# Mutating a minibinder against a DUF4251 domain-containing protein

The target is a DUF4251 domain-containing protein from Flavobacteriales.

Target sequence: MKKSKMLILFLLCFTVSIGFSQEKTRRQIKAEQKIQKQKEVEKLIDSREFQFVARNSNSQSFRMIDLTLNPNFVKFKPDFIKSDMPFFGRGYSGLGYTSDTGLKFEGKPEKYNTKLSNKEYQIKVSVKGQNDFFDLTLLVSFDGSGILTINSNNRAPITYFGEIMPIKEDKKE

Starting binder sequence: EYYHRYREFKFNKGGIKFQVLIFYDDDDDDDDVRLVVNYFRDGKLDNYSVTIPKEEVEEAIEERIKKILQ

Predicted structure:
């Protein structure tokens, strides 16, 4: 074989090894990235300082609404929880609309409980608003994706799909 | 990511309204999907979610619905 054919065979063996190694390395990198992401999510949850931002809402009638162009948040801090979420659903008899278009409330967290079960973080907390009482259940997967359900006495329950992330730092409102 | 494309199934079983959502990521060749089972029972909305391989989805749905109906 000429010298170039020997070099080509060596390069082919090298490229096959790289390709095979690359496939296994991708699985290892993905596994490491999942573990690292889980650690980041756990730190956020343990800090009790994070925000939830929804991409979709889901009404009691299971009607999905895209929120990509609708700024929204629920901010969780040890001293208070603040919500500015769009609401889609029925207000119940006797509800004076204290918020004209959404679930806008702020208050001290009560009965804040976090538990890890079945590879999912569950956060339950209650917040007293002006004329209502809100029970929040937030389910957070290891990748930071979240499902937030808000139950209250004065509105149909609603679910939001989104993710948790650090609160954007600012210099006090 | 997972929330821009999904399949949805809605049905009633055992007096409970169910919504099953399967979220996909179009830009990822990963076989994992996020399965969400929403159900409305006794005036309350409740949820189950898991991230699993695509091939496990049907069994996971059946198992979870069975547990909810128990």
């Amino acid at each position: 074989m000429k010298k170039s054919k020997m070099l080509i065979l060596f390069l082919l063996c090298f490229t096959v090894s790289i390709g095979f190694s690359q496939e296994k390395t991708r699985r290892q990198i993905k596994a490491e990235q999942k573990i690292q992401k889980q650690k980041e999510v756990e730190k956020l949850i343990d800090s009790r300082e994070f925000q939830f931002v929804a991409r979709n809402s889901n009404s009691q009638s299971f009607r999905m609404i895209d929120l990509t162009l609708n700024p929204n948040f629920v901010k969780f801090k040890p001293d208070f929880i603040k919500s500015d979420m769009p609401f889609f659903g029925r207000g119940y008899s006797g509800l004076g609309y204290t918020s004209d278009t959404g679930l806008k409330f702020e208050g001290k967290p009560e009965k804040y409980n976090t538990k890890l079960s079945n590879k999912e973080y569950q956060i339950k907390v209650s917040v007293k608003g002006q004329n209502d009482f809100f029970d929040l259940t937030l389910l957070v997967s290891f990748d930071g994706s979240g499902i937030l359900t808000i139950n209250s006495n004065n509105r149909a329950p609603i679910t939001y799909f989104g993710e948790i992330m650090p609160i954007k730092e600012d210099k006090k409102e | 990511e997972y929330y821009h494309r999904y399949r949805e199934f809605k049905f009633n079983k055992g007096g409970i309204k169910f919504q099953v959502l399967i979220f996909y990521d179009d830009d990822d060749d990963d076989d994992d999907v996020r399965l969400v089972v929403n159900y409305f029972r006794d005036g309350k909305l409740d949820n189950y979610s898991v991230t699993i391989p695509k091939e496990e989805v049907e069994e996971a749905i059946e198992e979870r619905i069975k547990k909810i109906l128990q």

All structures and changes in binding reported here are computed, not measured.

## 1. Tyr3→Met

Binder Tyr3, on the first strand, rests against target Ser145. The mutation is predicted to be inconsequential for binding. Methionine only grazes target Arg55, suggesting that the ring's contact contributes little. The starting design stays.

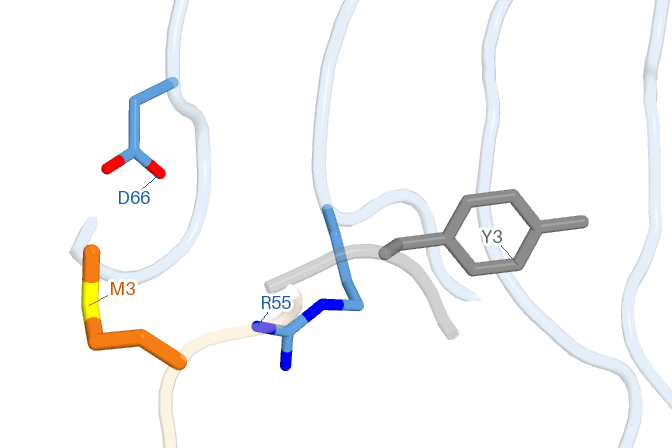
Tyr3→Met near target Arg55 and Asp66, with the old binder overlaid on the new pose (old side chain gray, new orange, target residues blue). Each close-up shows one of several predicted models, with close polar atoms joined by dashes; the text goes by what most predictions agree on, which may be fewer bonds.

## 2. Val36→Ile

Binder Val36, on the third strand, sits against target Ile147 and Phe161. With isoleucine, predicted binding becomes weaker. The variant cannot be placed reliably; one inference is that this hydrophobic spot lacks room for an extra carbon. Valine stays.

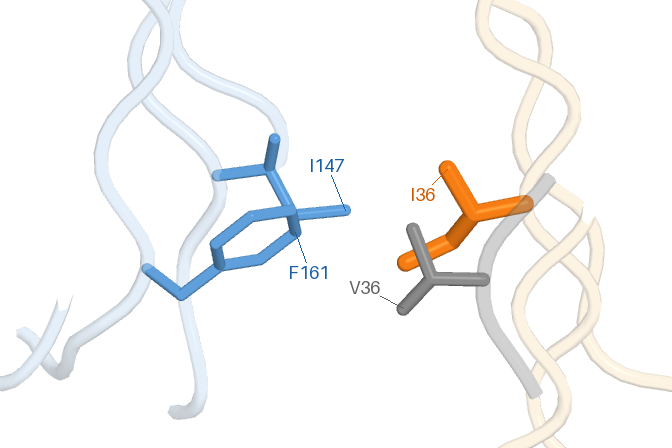
Val36→Ile beside target Ile147 and Phe161.

## 3. Glu1→Ala, Val36→Lys, Gly43→Arg

Binder loop residues Glu1 and Gly43 brush target Arg55 and Pro157, respectively, while Val36 contacts target Ile147 and Phe161. The outcome is a large predicted loss of binding, with no dependable pose, and the variant is dropped. Burying lysine's charge is a plausible cause, though not an isolated one.

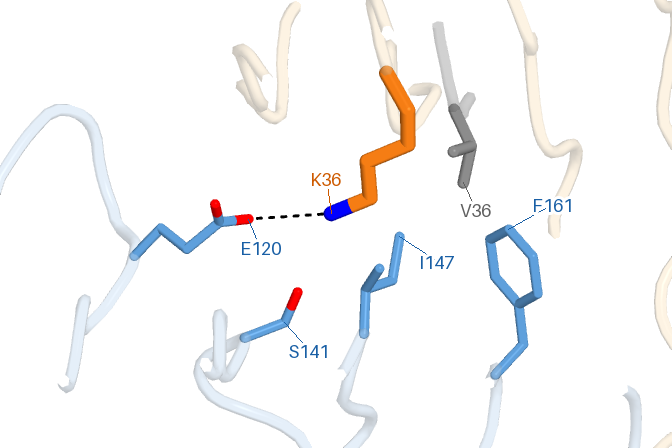
Val36→Lys among target Glu120, Ser141, Ile147 and Phe161.

## 4. Phe40→Ala, Leu45→Lys, Ser49→Lys

Binder Phe40 lies against target Gln60 and Pro157. On the fourth strand, Leu45 meets target Phe62, Thr149, Pro157 and Ile158, and Ser49 hydrogen-bonds to target Glu120. Prediction against the best design so far: far worse, not kept. The pose is uncertain, but losing neighboring hydrophobic side chains may undo the packing around target Pro157.

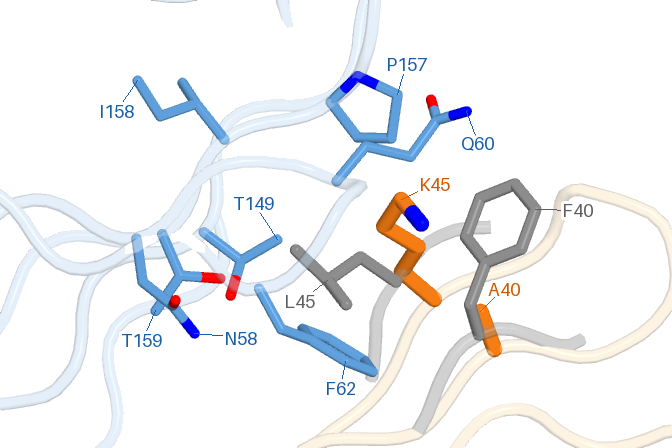
Leu45→Lys and Phe40→Ala, overlaid on the earlier pose, near target Gln60, Phe62 and Pro157.

## 5. Phe23→Leu, Phe40→Tyr, Ser49→Trp

Binder Phe23 contacts target Phe161, Phe40 meets target Gln60 and Pro157, and Ser49 bonds to target Glu120. Together the mutations are very harmful to predicted binding and are discarded. No reliable complex emerges. Tryptophan adds the most bulk and may not fit, although any of the mutations could contribute.

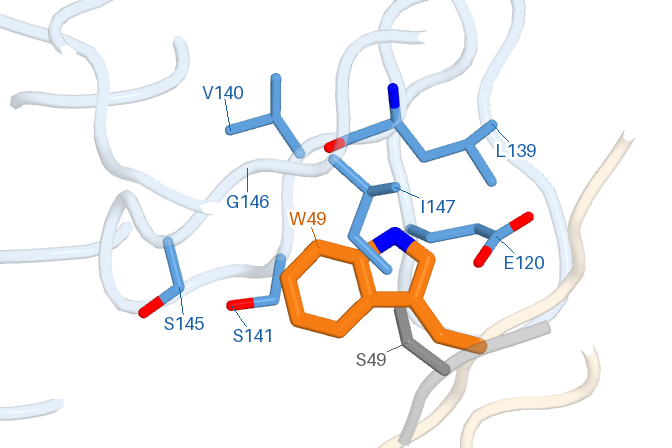
Ser49→Trp near target Glu120, Leu139 and Ile147.

## 6. Tyr3→Pro

Binder Tyr3, which touches target Ser145, now becomes proline. The modelled binder is neither tighter nor weaker, so tyrosine stays. Proline makes no lasting target contact, again suggesting that this side chain is dispensable in the starting design.

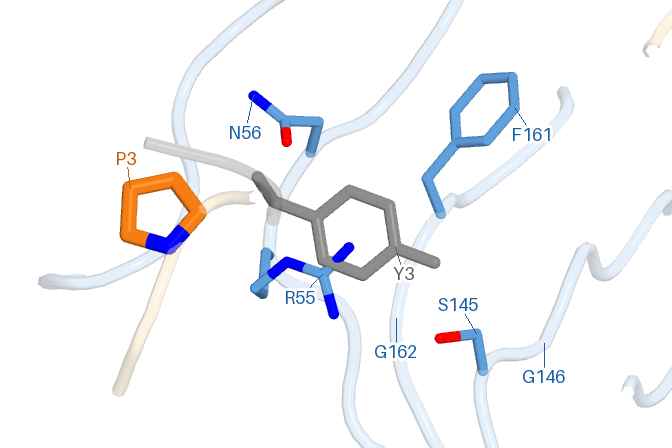
Tyr3→Pro near target Arg55, Ser145 and Phe161.

## 7. His4→Ile, Phe18→Val, Asn38→His

Binder His4 has no stable target contact, Phe18 grazes target Phe62, and Asn38 rests against that same ring. The result is a predicted loss of binding, and the variant is set aside. Histidine might crowd target Phe62, but without a trustworthy pose the cause remains open.

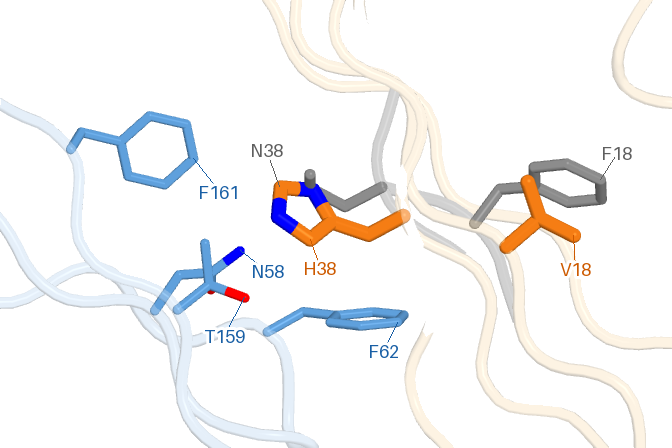
Asn38→His and Phe18→Val near target Asn58 and Phe62.

## 8. Glu8→Phe, Phe23→His, Tyr39→Glu

Binder Glu8 skims target Phe62 and Met64, Phe23 contacts target Phe161, and Tyr39 brushes target Phe62. Computed comparison with the best design so far: far worse, not kept. Placement is unresolved. Swapping aromatic strand residues for more polar ones could weaken either the interface or the binder's fold.

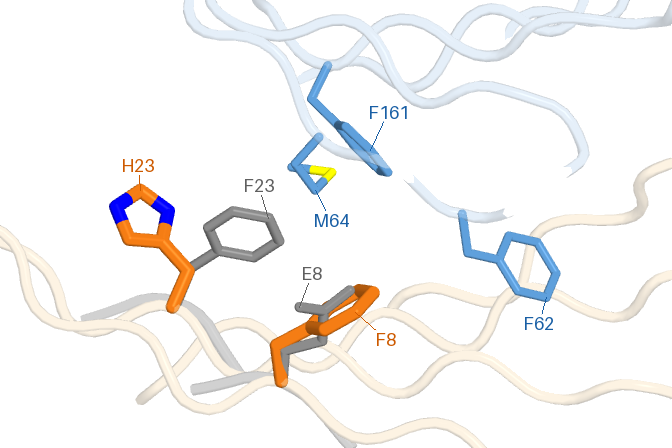
Glu8→Phe and Phe23→His, overlaid on the earlier pose, near target Phe62, Met64 and Phe161.

## 9. Tyr6→Met, Asp30→His, Asn38→Glu

Binder Tyr6 leans on target Met64, loop residue Asp30 grazes target Lys30 and Lys34, and Asn38 meets target Phe62. The set is predicted to harm binding and is dropped. No clear pose results. As in variant 7, a larger residue at binder position 38 may be a poor fit, but neither variant tests this alone.

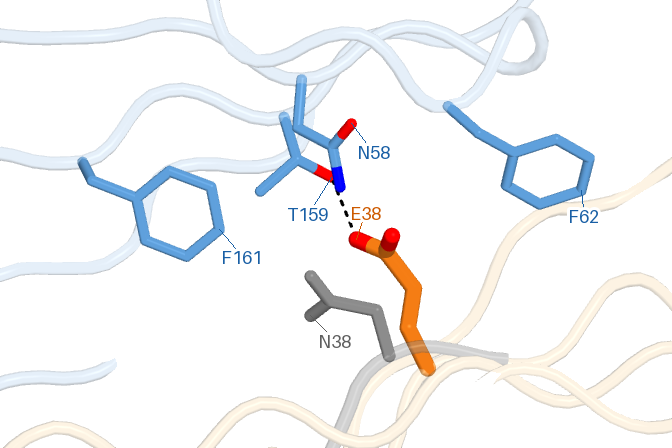
Asn38→Glu near target Asn58, Phe62 and Thr159.

## 10. Glu1→Ser, Arg5→Leu, Ser49→Ala

Binder Glu1 brushes target Arg55, Arg5 has no persistent target contact, and Ser49 hydrogen-bonds to target Glu120. Once these mutations are introduced, predicted binding becomes much tighter, and this is now the best design so far.

Binder Ser1 hydrogen-bonds to target Asp143 and Ser145, and Ala49 nestles against target Glu120 and Leu139. Leu5 stays out of the interface. Binder Tyr2 gains packing with target Lys34 and Asp143 and a backbone hydrogen bond to the latter, while binder Arg34 loses its bond to the backbone of target Ser145. Removing a negative charge may let the N-terminus approach target Asp143, and alanine may suit a tight space. The credit cannot be divided.

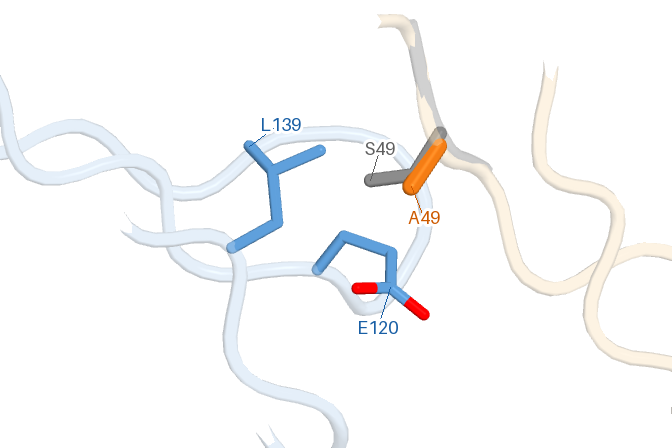
Ser49→Ala beside target Glu120 and Leu139, with the old binder overlaid on the new pose.

## 11. Leu21→Met

Binder Leu21, on the second strand, contacts target Phe161. The outcome is no real change in predicted binding, and leucine stays. Methionine meets the same ring, so a similarly sized hydrophobic side chain appears sufficient.

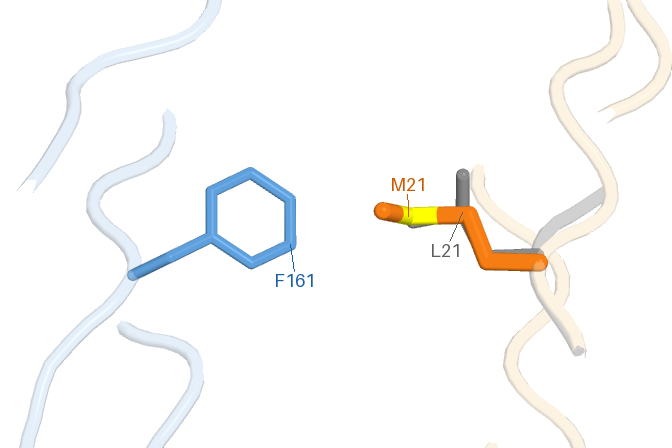
Leu21→Met beside target Phe161.

## 12. Lys44→Arg

Binder Lys44, on the fourth strand, only just reaches target Asn151 and Pro157. Prediction against the best design so far: better, carried forward. Arginine forms a salt bridge with target Asp135 and lies against target Asn151. Since the charge is unchanged, its longer reach and flat guanidinium group probably explain the gain.

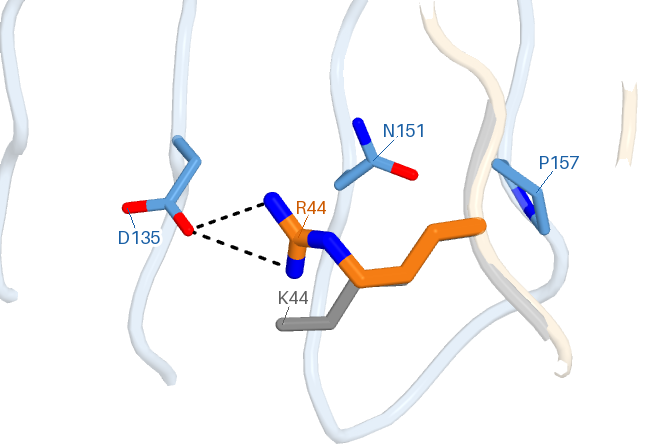
Lys44→Arg near target Asp135, Asn151 and Pro157.

## 13. Ala49→Arg

Binder Ala49 sits against target Glu120 and Leu139. For predicted binding, arginine is very harmful, so alanine stays.

Arginine forms a salt bridge with target Glu120, touches target Gly146 and Ile147, and hydrogen-bonds to target Leu139, Ser141 and Ser145. Salt bridges also appear elsewhere. However, binder Ser1 loses its bond to target Ser145, and binder Tyr2 loses its packing on target Lys34 and its backbone bond to target Asp143. The bulk probably shifts the binder, at a cost the new contacts do not repay.

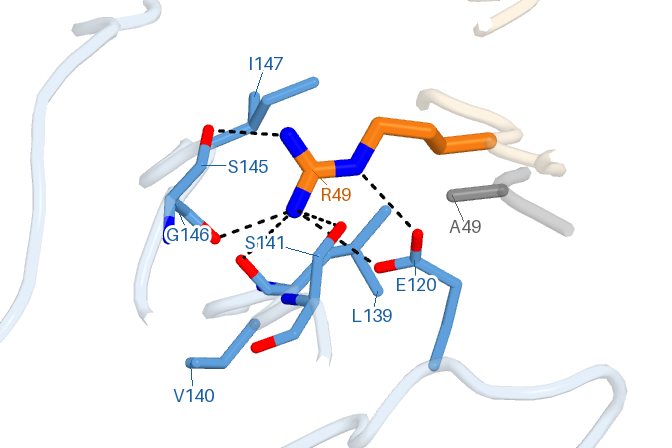
Ala49→Arg among target Glu120, Leu139, Ser141 and Ser145.

## 14. Asp32→Glu, Leu45→Phe, Asn47→Met

Binder Asp32 forms a salt bridge with target Lys119. Leu45 contacts target Gln60, Phe62, Pro157 and Ile158, with a backbone bond to target Asn151. Asn47 touches target Leu139 and hydrogen-bonds to target Thr149. With these mutations, the binder is predicted to be much weaker, and none is kept.

Glu32 and Phe45 preserve the old contacts, and Phe45 adds target Thr149. Met47 packs more widely, reaching target Thr137 and Ile147, but forfeits the hydrogen bond. That loss or crowding may matter, though the contacts do not clearly explain so large a drop.

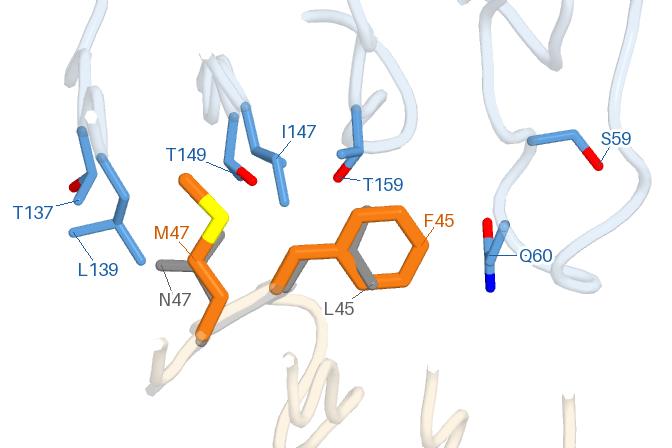
Leu45→Phe and Asn47→Met near target Gln60, Leu139 and Thr149.

## 15. Arg34→Glu, Arg44→Gln, Thr51→Gly

Binder Arg34 and Arg44 form salt bridges with target Glu120 and Asp135, respectively. Binder Thr51 touches target Lys119, hydrogen-bonds to target Glu120 and pairs its backbone with that of target Asn118. The result is a large computed loss of binding, and the variant is dropped. Its pose is unreliable, but both salt bridges are presumably gone, and Glu34 may repel target Glu120.

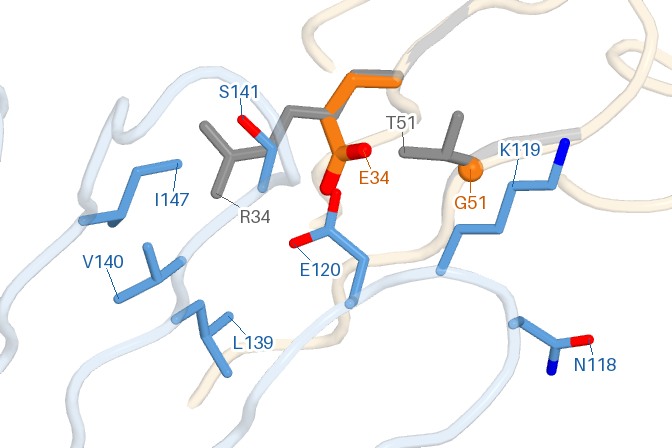
Arg34→Glu and Thr51→Gly, overlaid on the earlier pose, near target Asn118, Lys119 and Glu120.

## 16. Lys17→Ser, Leu21→Pro, Arg34→Gly

Binder Lys17 skims target Gln60 and Phe62, and Leu21 meets target Phe161. Besides its salt bridge, Arg34 contacts target Ser141, Ile147 and the Leu139 backbone. Modelled against the best design so far: far worse, not kept. No convincing pose is found. Proline may distort the second strand, while glycine removes the whole arginine side chain.

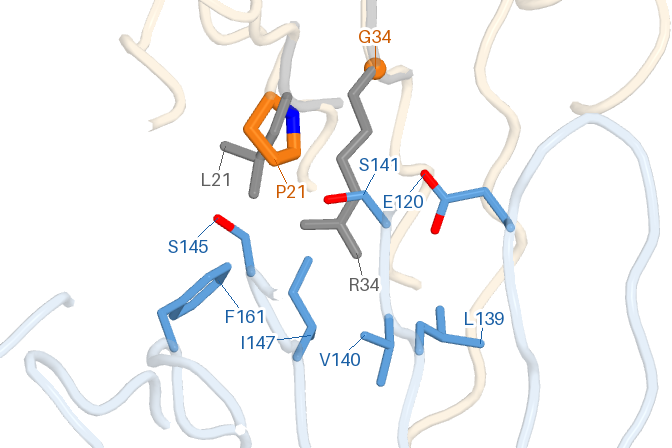
Arg34→Gly and Leu21→Pro, overlaid on the earlier pose, near target Glu120, Ile147 and Phe161.

## 17. Tyr3→His, Glu8→Asp, Leu21→Asp

Binder Tyr3 now rests on target Asp143 and bonds to it through the backbone. Glu8 grazes target Phe62, and Leu21 contacts target Phe161. The combination is predicted to be very harmful to binding and is discarded.

His3 merely brushes target Arg55 and Ser145, and neither new aspartate holds a target contact. Binder Ser1 loses its hydrogen bonds, and Tyr2 leaves target Lys34. A charge facing target Phe161 and a loosened N-terminus are both plausible causes.

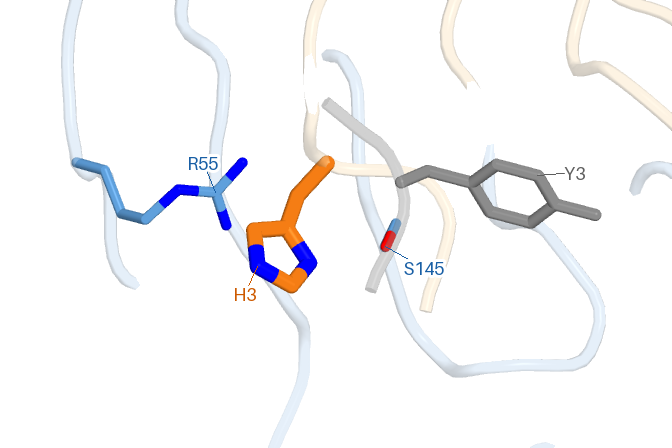
Tyr3→His near target Arg55 and Ser145, with the old binder overlaid on the new pose.

## The final design and what the target favors

The best design overall is variant 12, carrying Glu1→Ser, Arg5→Leu, Lys44→Arg and Ser49→Ala. It is predicted to bind far better than the start, with a confidently modelled interface.

Final sequence: SYYHLYREFKFNKGGIKFQVLIFYDDDDDDDDVRLVVNYFRDGRLDNYAVTIPKEEVEEAIEERIKKILQ

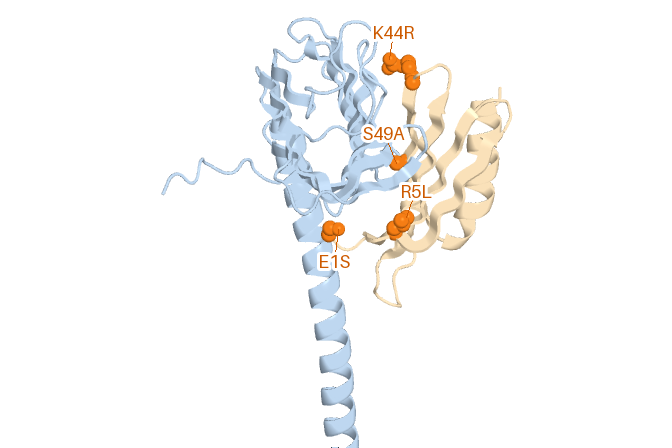
The final complex, with the target pale blue, the binder pale orange and the mutated side chains as orange spheres.

The predictions favor binder strands with a closely fitted hydrophobic center: leucine or methionine at position 21 against target Phe161, valine at 36 against target Ile147, and Phe40 and Leu45 around target Pro157. Position 49, facing target Glu120 and Leu139, appears to need a small residue such as alanine.

Around this center they favor matched polar groups, most clearly arginine at binder position 44 for target Asp135. With support only from combined mutations, they also favor binder Arg34 and Thr51 for target Glu120, Asn47 for target Thr149, Asn38 against target Phe62, and Ser1 for target Asp143 and Ser145.

The predictions argue against extra bulk at binder positions 36 and 49 and, less directly, against charge at 21, 36 or 45 and against removing Arg34. A close fit appears to matter more than added contacts.